Scientist: How can a nanobody grip a surface where acidic and basic side chains crowd around a few greasy ones? That is the problem posed by this site on a bacterial DUF86 domain-containing protein.

The target is: MIDDIIINKSETIKRCIKRINEEYEDNPENLNEYRRQDSIILNIQRLCEACIDIATHIIRKKKLGVPQSSKDSFQILEDNKIIPKELSERLQGMVGFRNVAVHDYQTLNLSIVEKVVEDYIYDGIKLCKEIIKDQKEFKNL

The starting nanobody is: EVQLVESGGGVVQPGGSLRLSCVASRILFSKVNVAWYRQTPGNQRDWLATIKTDGSTNYADSVKGRFTVSRDNAKNTVYLQMNSLRPEDTALYYCRDKNEGYWGQGTLVTVSS

Co-folded model of the target and the binder:
């Protein structure tokens, strides 16, 4: 009756944000400490994967097609008016960051990590809110 | 809709004091970490202070000893007491929910001789 996948992934997103903030401590210099950096990057990756899982789940549930990539999952949600354009663009950008972090960790730009930690991780919360709103509206139809 | 509303900004002389308030709707400040930031034109927002759910506090070096963050859970309000204000404290001051990322709209503080 309740969509357990959405609930579980939302809790994962919230935990990732909490752990990122515990390591970052509102201090950009903490990004230079390798133990903190590794934990922050891992939790950004987990947050991104939870967001993609939410999107993929909704696409399957509503039969909206087959996404061609992780970024395409958010584009499909945008095209079907489930999430607004600005949120879609920001989530797609964060997936692009995650892809670089997985493959080219040694070349990671810490100023981009700082922007992700300060701002972009909270788009995961916005995604959860939009999906919950959409499920209520879908149910009423 | 979660809203954070800052108030208490104004014009004050150097050495003066102000107390800023941040009131929340539809989020319990007792359950989240709350931080204060400030922003000058053309610059990024600078972190100032955080109060955690357990009551512990952290401060940026630039304000340590002059600013105090506190919380009144009964009023769902977080405060920033600013003492010994300097012209460089002139900025737009924001509160933020650090758990879910909501921002207030800001309150202007001007420190002018």
């Amino acid at each position: 009756m309740i969509d357990d996948i959405i609930i579980n992934k939302s809790e994962t997103i919230k935990r990732c944000i909490k752990r990122i903030n515990e390591e970052y401590e509102d201090n950009p210099e903490n990004l230079n400490e390798y133990r903190r950096q590794d934990s922050i990057i891992l939790n950004i990756q987990r947050l991104c994967e939870a967001c993609i899982d939410i999107a993929t789940h909704i696409i399957r549930k509503k039969k909206l097609g087959v996404p061609q990539s992780s970024k395409d999952s958010f584009q499909i949600l945008e095209d079907n008016k489930i999430i607004p354009k600005e949120l879609s663009e920001r989530l797609q950008g964060m997936v692009g960051f995650r892809n670089v972090a997985v493959h080219d960790y040694q070349t990671l730009n810490l100023s981009i990590v700082e922007k992700v930690v300060e701002d972009y991780i909270y788009d995961g919360i916005k995604l959860c809110k939009e999906i919950i709103k959409d499920q209520k509206e879908f149910k009423n139809l | 809709e979660v809203q954070l509303v800052e108030s208490g900004g104004g014009v004050v002389q150097p050495g003066g004091s102000l107390r800023l308030s941040c009131v929340a709707s539809r989020i319990l400040f007792s359950k989240v970490n709350v931080a204060w930031y400030r922003q000058t034109p053309g610059n990024q927002r600078d972190w100032l202070a955080t109060i955690k759910t357990d009551g512990s506090t952290n401060y940026a070096d630039s304000v340590k000893g002059r600013f105090t963050v506190s919380r009144d859970n009964a009023k769902n309000t977080v405060y920033l007491q600013m003492n010994s204000l300097r012209p460089e404290d002139t900025a737009l001051y924001y509160c933020r929910d650090k758990n879910e990322g909501y921002w207030g709209q800001g309150t202007l503080v001007t420190v002018s001789s």

Colleague: The structures and binding effects are all predictions and could be mistaken. Numbering is sequential along each chain. The target's helices present I17, Y122 and I125 among lysines and acids, and a loop adds E25 and D26. The nanobody meets them mainly through CDR3, while its framework W47 and CDR2 T50 contact D26.

Scientist: Is binding better after G101R/Y102F, or not?

Colleague: Not. It's predicted to be far worse, with no reliable pose. In CDR3, G101 only grazes the target's Y122, while Y102 rests against the target's K129 and hydrogen-bonds to it. Phenylalanine lacks the hydroxyl, and arginine adds bulk and positive charge. Either could be responsible.

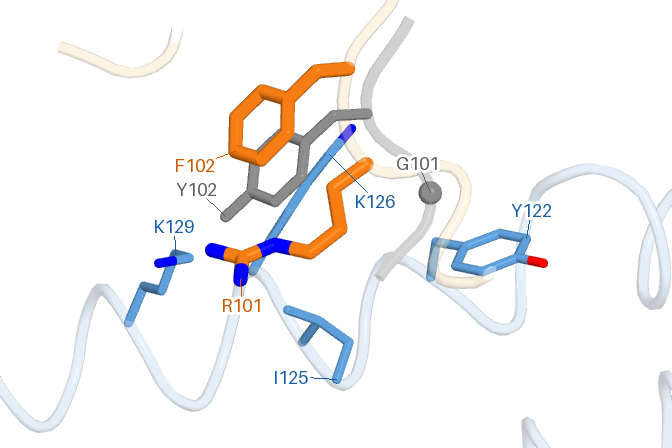
G101R/Y102F overlaid on the earlier pose near Y122, I125 and K129, with old side chains gray, new ones orange and target residues blue. In every panel, a dashed line is a polar contact in that particular model; the text follows the consensus of the predictions, so the two can differ.

Scientist: Which direction does binding move with G101K/Y102N?

Colleague: Sharply downward, in the prediction. The complex has no clear arrangement. Asparagine can hydrogen-bond but offers no ring for the target's K129 to lie against, and lysine again replaces a small, flexible glycine.

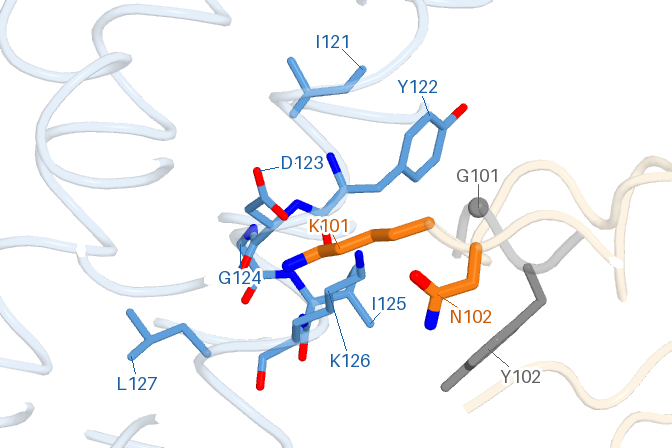
G101K/Y102N overlaid on the earlier pose near target Y122, I125 and K126.

Scientist: How does R96N/K98N fare against the starting design?

Colleague: It's expected to fare far worse. CDR3's R96 hydrogen-bonds to the target's E118 backbone and leans on Y122. K98 forms a salt bridge with the target's D26, and its backbone hydrogen-bonds to N21 and Y122. Short, neutral asparagines give up reach and charge, which may be why no dependable pose emerges.

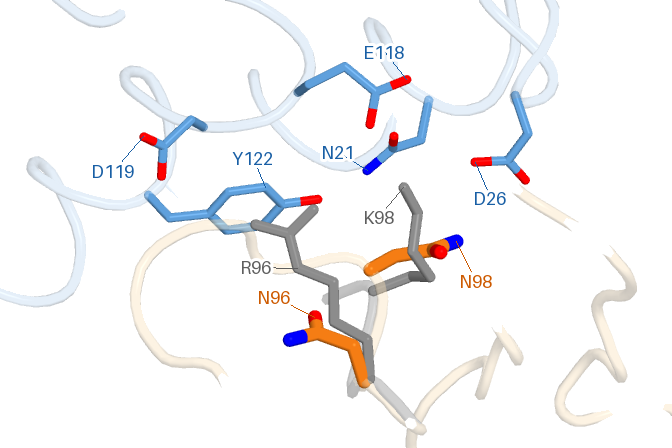
R96N/K98N overlaid on the earlier pose near target N21, D26, E118 and Y122.

Scientist: Say we put N99M/G101L into the binder. Gain, loss, or no real change?

Colleague: A large predicted loss. CDR3's N99 just brushes the target's I17 and Y122, so greasier side chains look plausible here, yet the binder's placement becomes uncertain. Every design that has replaced G101 so far has suffered, hinting that the loop needs its smallness or flexibility.

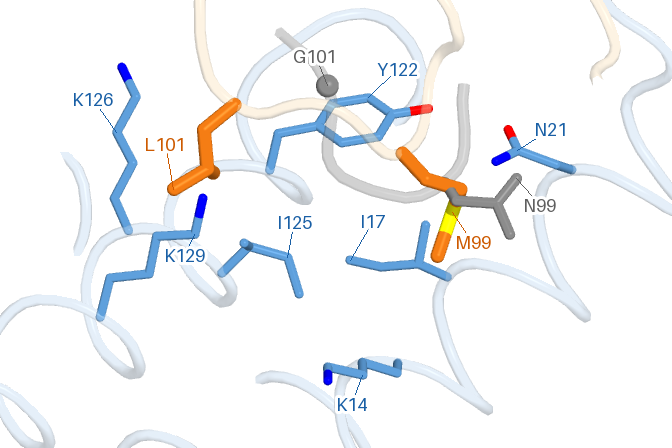
N99M/G101L beside target K14, I17, Y122 and I125.

Scientist: Is binding better after T50D/N99R?

Colleague: No, it's computed to be far worse, without a trustworthy pose. The binder's T50 hydrogen-bonds to the target's D26, where aspartate would set acid against acid. Arginine at 99 brings positive charge toward the target's K14. Either repulsion could matter.

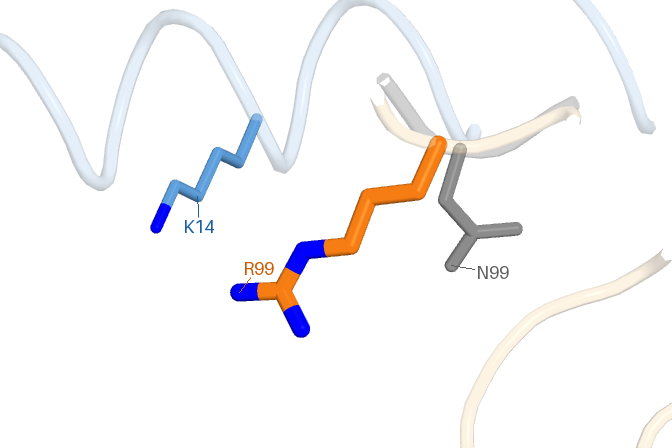
N99R overlaid on the earlier pose near target K14.

Scientist: Which way does binding move with N99F/G101M?

Colleague: Steeply downward, as modelled. Both original residues make only glancing contact with the target's Y122, but enlarging them leaves no convincing fit. Light contact evidently needn't mean spare room, though I can't separate the two mutations.

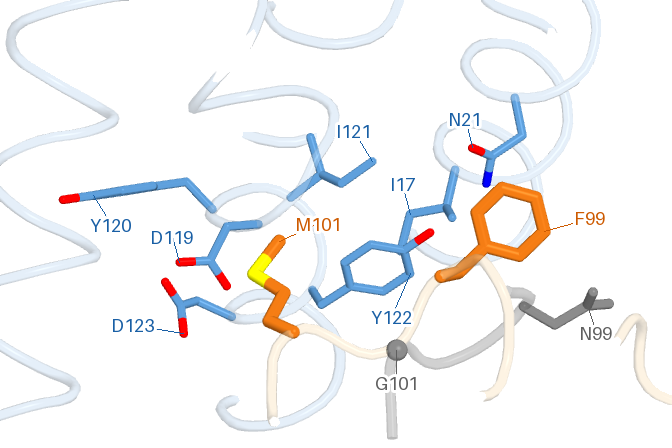
N99F/G101M overlaid on the earlier pose near target I17, N21 and Y122.

Scientist: How does K98N/E100M compare with the starting design?

Colleague: It's predicted to fare far worse, and the pose is unresolved. CDR3's E100 pairs with the target's K14 and lies against I125. Methionine might keep the greasy contact, but neither new residue can form a salt bridge, including the one from position 98 to D26.

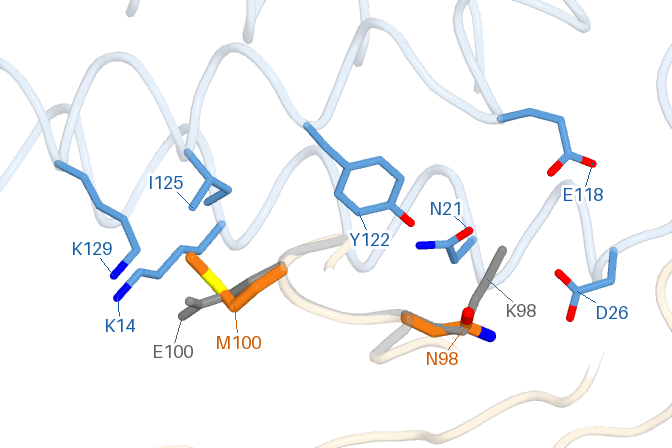
K98N/E100M overlaid on the earlier pose near target K14, D26 and I125.

Scientist: Say we try T50L/Y102R. Gain, loss, or no real change?

Colleague: A large computed loss, with the docking in doubt. Leucine lacks the hydroxyl that T50 offers the target's D26, and arginine puts a positive charge where Y102 meets the target's K129. Both look like poor chemical matches.

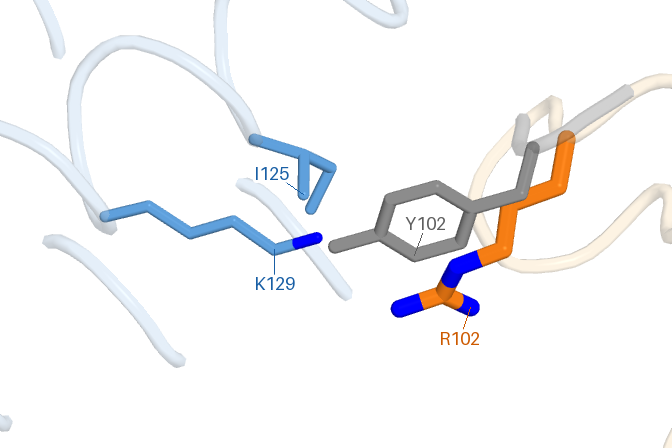
Y102R beside target I125 and K129.

Scientist: Is binding better after N58R/N99M, or not?

Colleague: Better, yes, in the prediction, and this becomes the best design so far. CDR2's N58 has no lasting contact, whereas the longer arginine reaches the target's E25, lying against it and hydrogen-bonding to its backbone. M99 turns a glancing touch into packing against the target's I17 and K14, whose stem is hydrocarbon. Either mutation may help. N99M also appears in the N99M/G101L loss, which casts more suspicion on G101L.

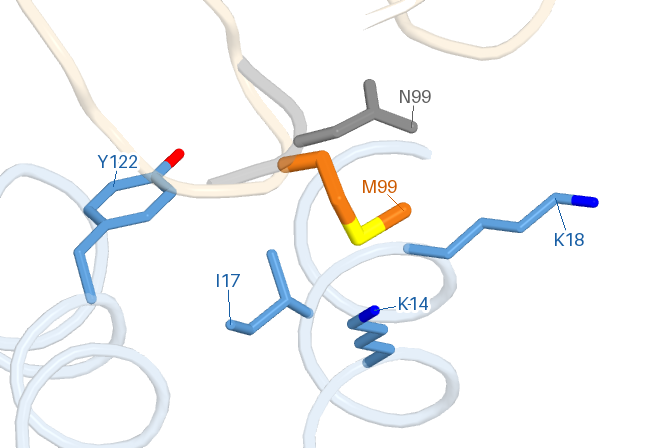
N99M beside target K14, I17, K18 and Y122.

Scientist: Building on that, which direction does binding move with R58K/E100A?

Colleague: Far downward, by prediction, with no settled pose. In the best design so far, E100 still lies on the target's I125 but now pairs with K129. Alanine loses that charge and most of the side chain. Lysine at 58 stays positive but lacks arginine's broad, flat tip, which may matter beside E25.

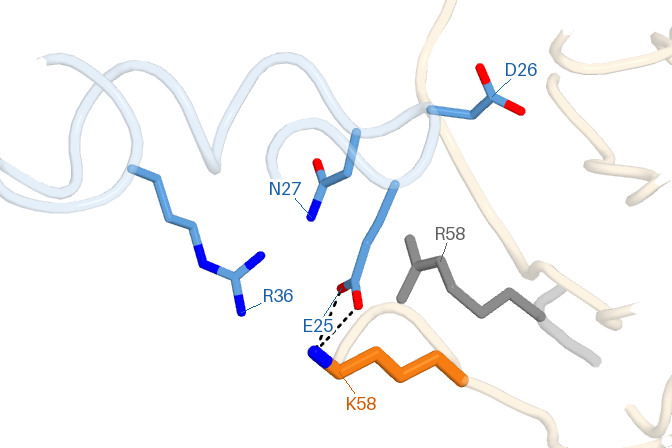
R58K beside target E25, D26, N27 and R36.

Scientist: How does R96K/K98S fare against the best design so far?

Colleague: Far worse, as modelled, and its position is unreliable. Here R96 adds a salt bridge with the target's D119 to its E118 and Y122 contacts, a combination lysine may struggle to reproduce. Serine at 98 cannot form the salt bridge to D26.

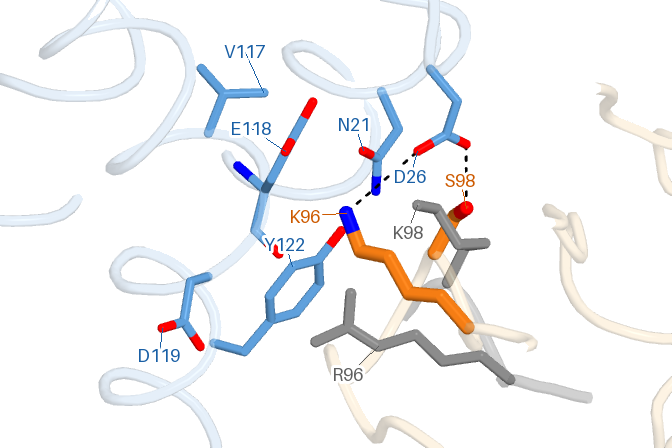
R96K/K98S beside target D26, E118, D119 and Y122.

Scientist: Suppose we make K98R/Y102W. Gain, loss, or no real change?

Colleague: A large predicted loss, with no credible pose. Arginine keeps a positive charge for the target's D26, and tryptophan keeps a ring for K129, but both are bulkier. Shape may matter as much as chemical class at one or both positions.

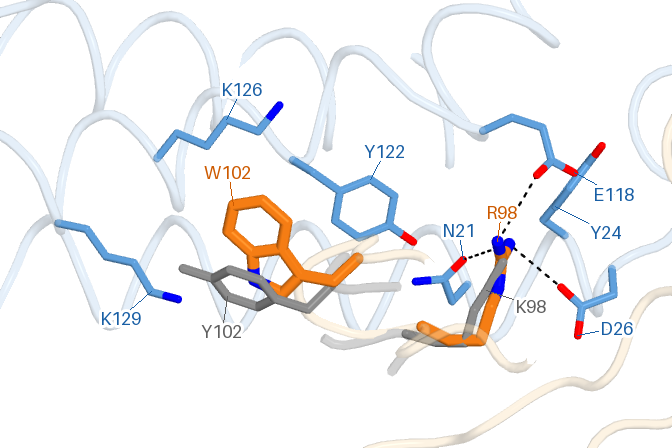
K98R/Y102W beside target N21, D26, Y122 and K129.

Scientist: Is binding better after L28D/S56G?

Colleague: Yes, it's predicted to be better, making this the best design so far. Neither position 28 in CDR1 nor 56 in CDR2 holds a steady target contact, before or after, and the binder's K98 even loses its backbone hydrogen bond to Y122. The contacts don't explain the gain.

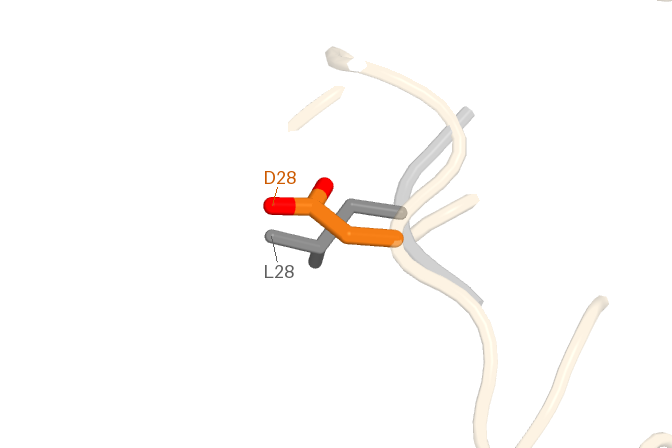
L28D, with no target residue close enough to be drawn.

Scientist: From there, which direction does binding move with R58N/M99D?

Colleague: Downward, in the prediction. The binder's R58 now lies against the target's E25 and forms a salt bridge with D26, while asparagine merely grazes E25. D99 trades packing on K14 and I17 for a salt bridge with K18. The binder's K98 also regains its backbone bond to Y122, and E100 its pairing with K14. These polar gains apparently don't repay what R58 and M99 provide together.

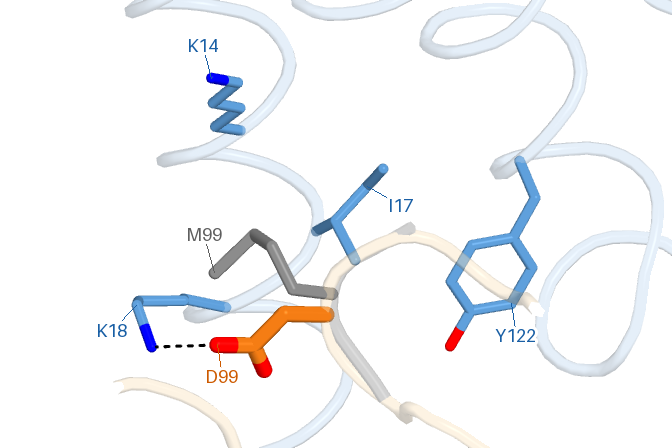
M99D beside target K14, I17, K18 and Y122.

Scientist: How does K98T/Y102E fare against the best design so far?

Colleague: It's expected to fare far worse, with no well-defined pose. Threonine gives up K98's salt bridge to the target's D26. Glutamate could in principle attract K129, but it removes the ring resting against that lysine, and any attraction fails to rescue the design.

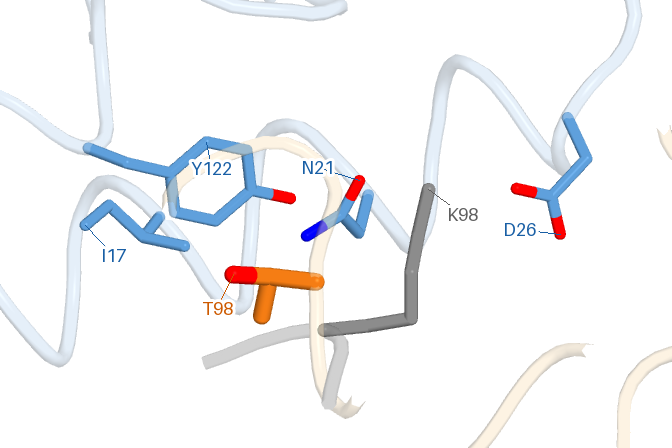
K98T overlaid on the earlier pose near target I17, N21, D26 and Y122.

Scientist: Which design is best overall?

Colleague: The one carrying L28D/S56G/N58R/N99M. It's predicted to bind far better than the start, with moderate confidence in its interface.

Its sequence is: EVQLVESGGGVVQPGGSLRLSCVASRIDFSKVNVAWYRQTPGNQRDWLATIKTDGGTRYADSVKGRFTVSRDNAKNTVYLQMNSLRPEDTALYYCRDKMEGYWGQGTLVTVSS

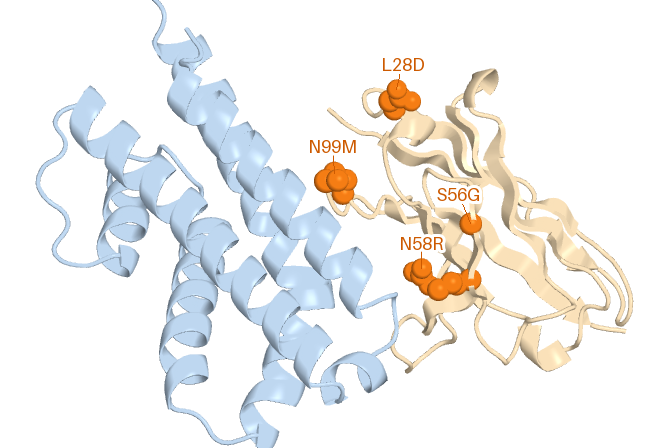
The final complex, with the target pale blue, the binder pale orange and the mutated side chains as orange spheres.

Scientist: So what does this target want from a binder?

Colleague: The predictions favor surrounding the target's D26 with the binder's W47, the T50 hydroxyl, and positive R58 and K98, with R58 also covering E25. Along the helices, they favor R96 against E118 and Y122, a flexible, greasy M99 on K14 and I17, acidic E100 by I125 and K129, and the Y102 ring against K129. D28 and G56 are favored together for reasons that remain unclear.

They argue against enlarging G101, replacing K98 or Y102 even with similar residues, placing like charges together, or trading packing for a salt bridge. Because the mutations all come in pairs, each single-position preference remains an inference.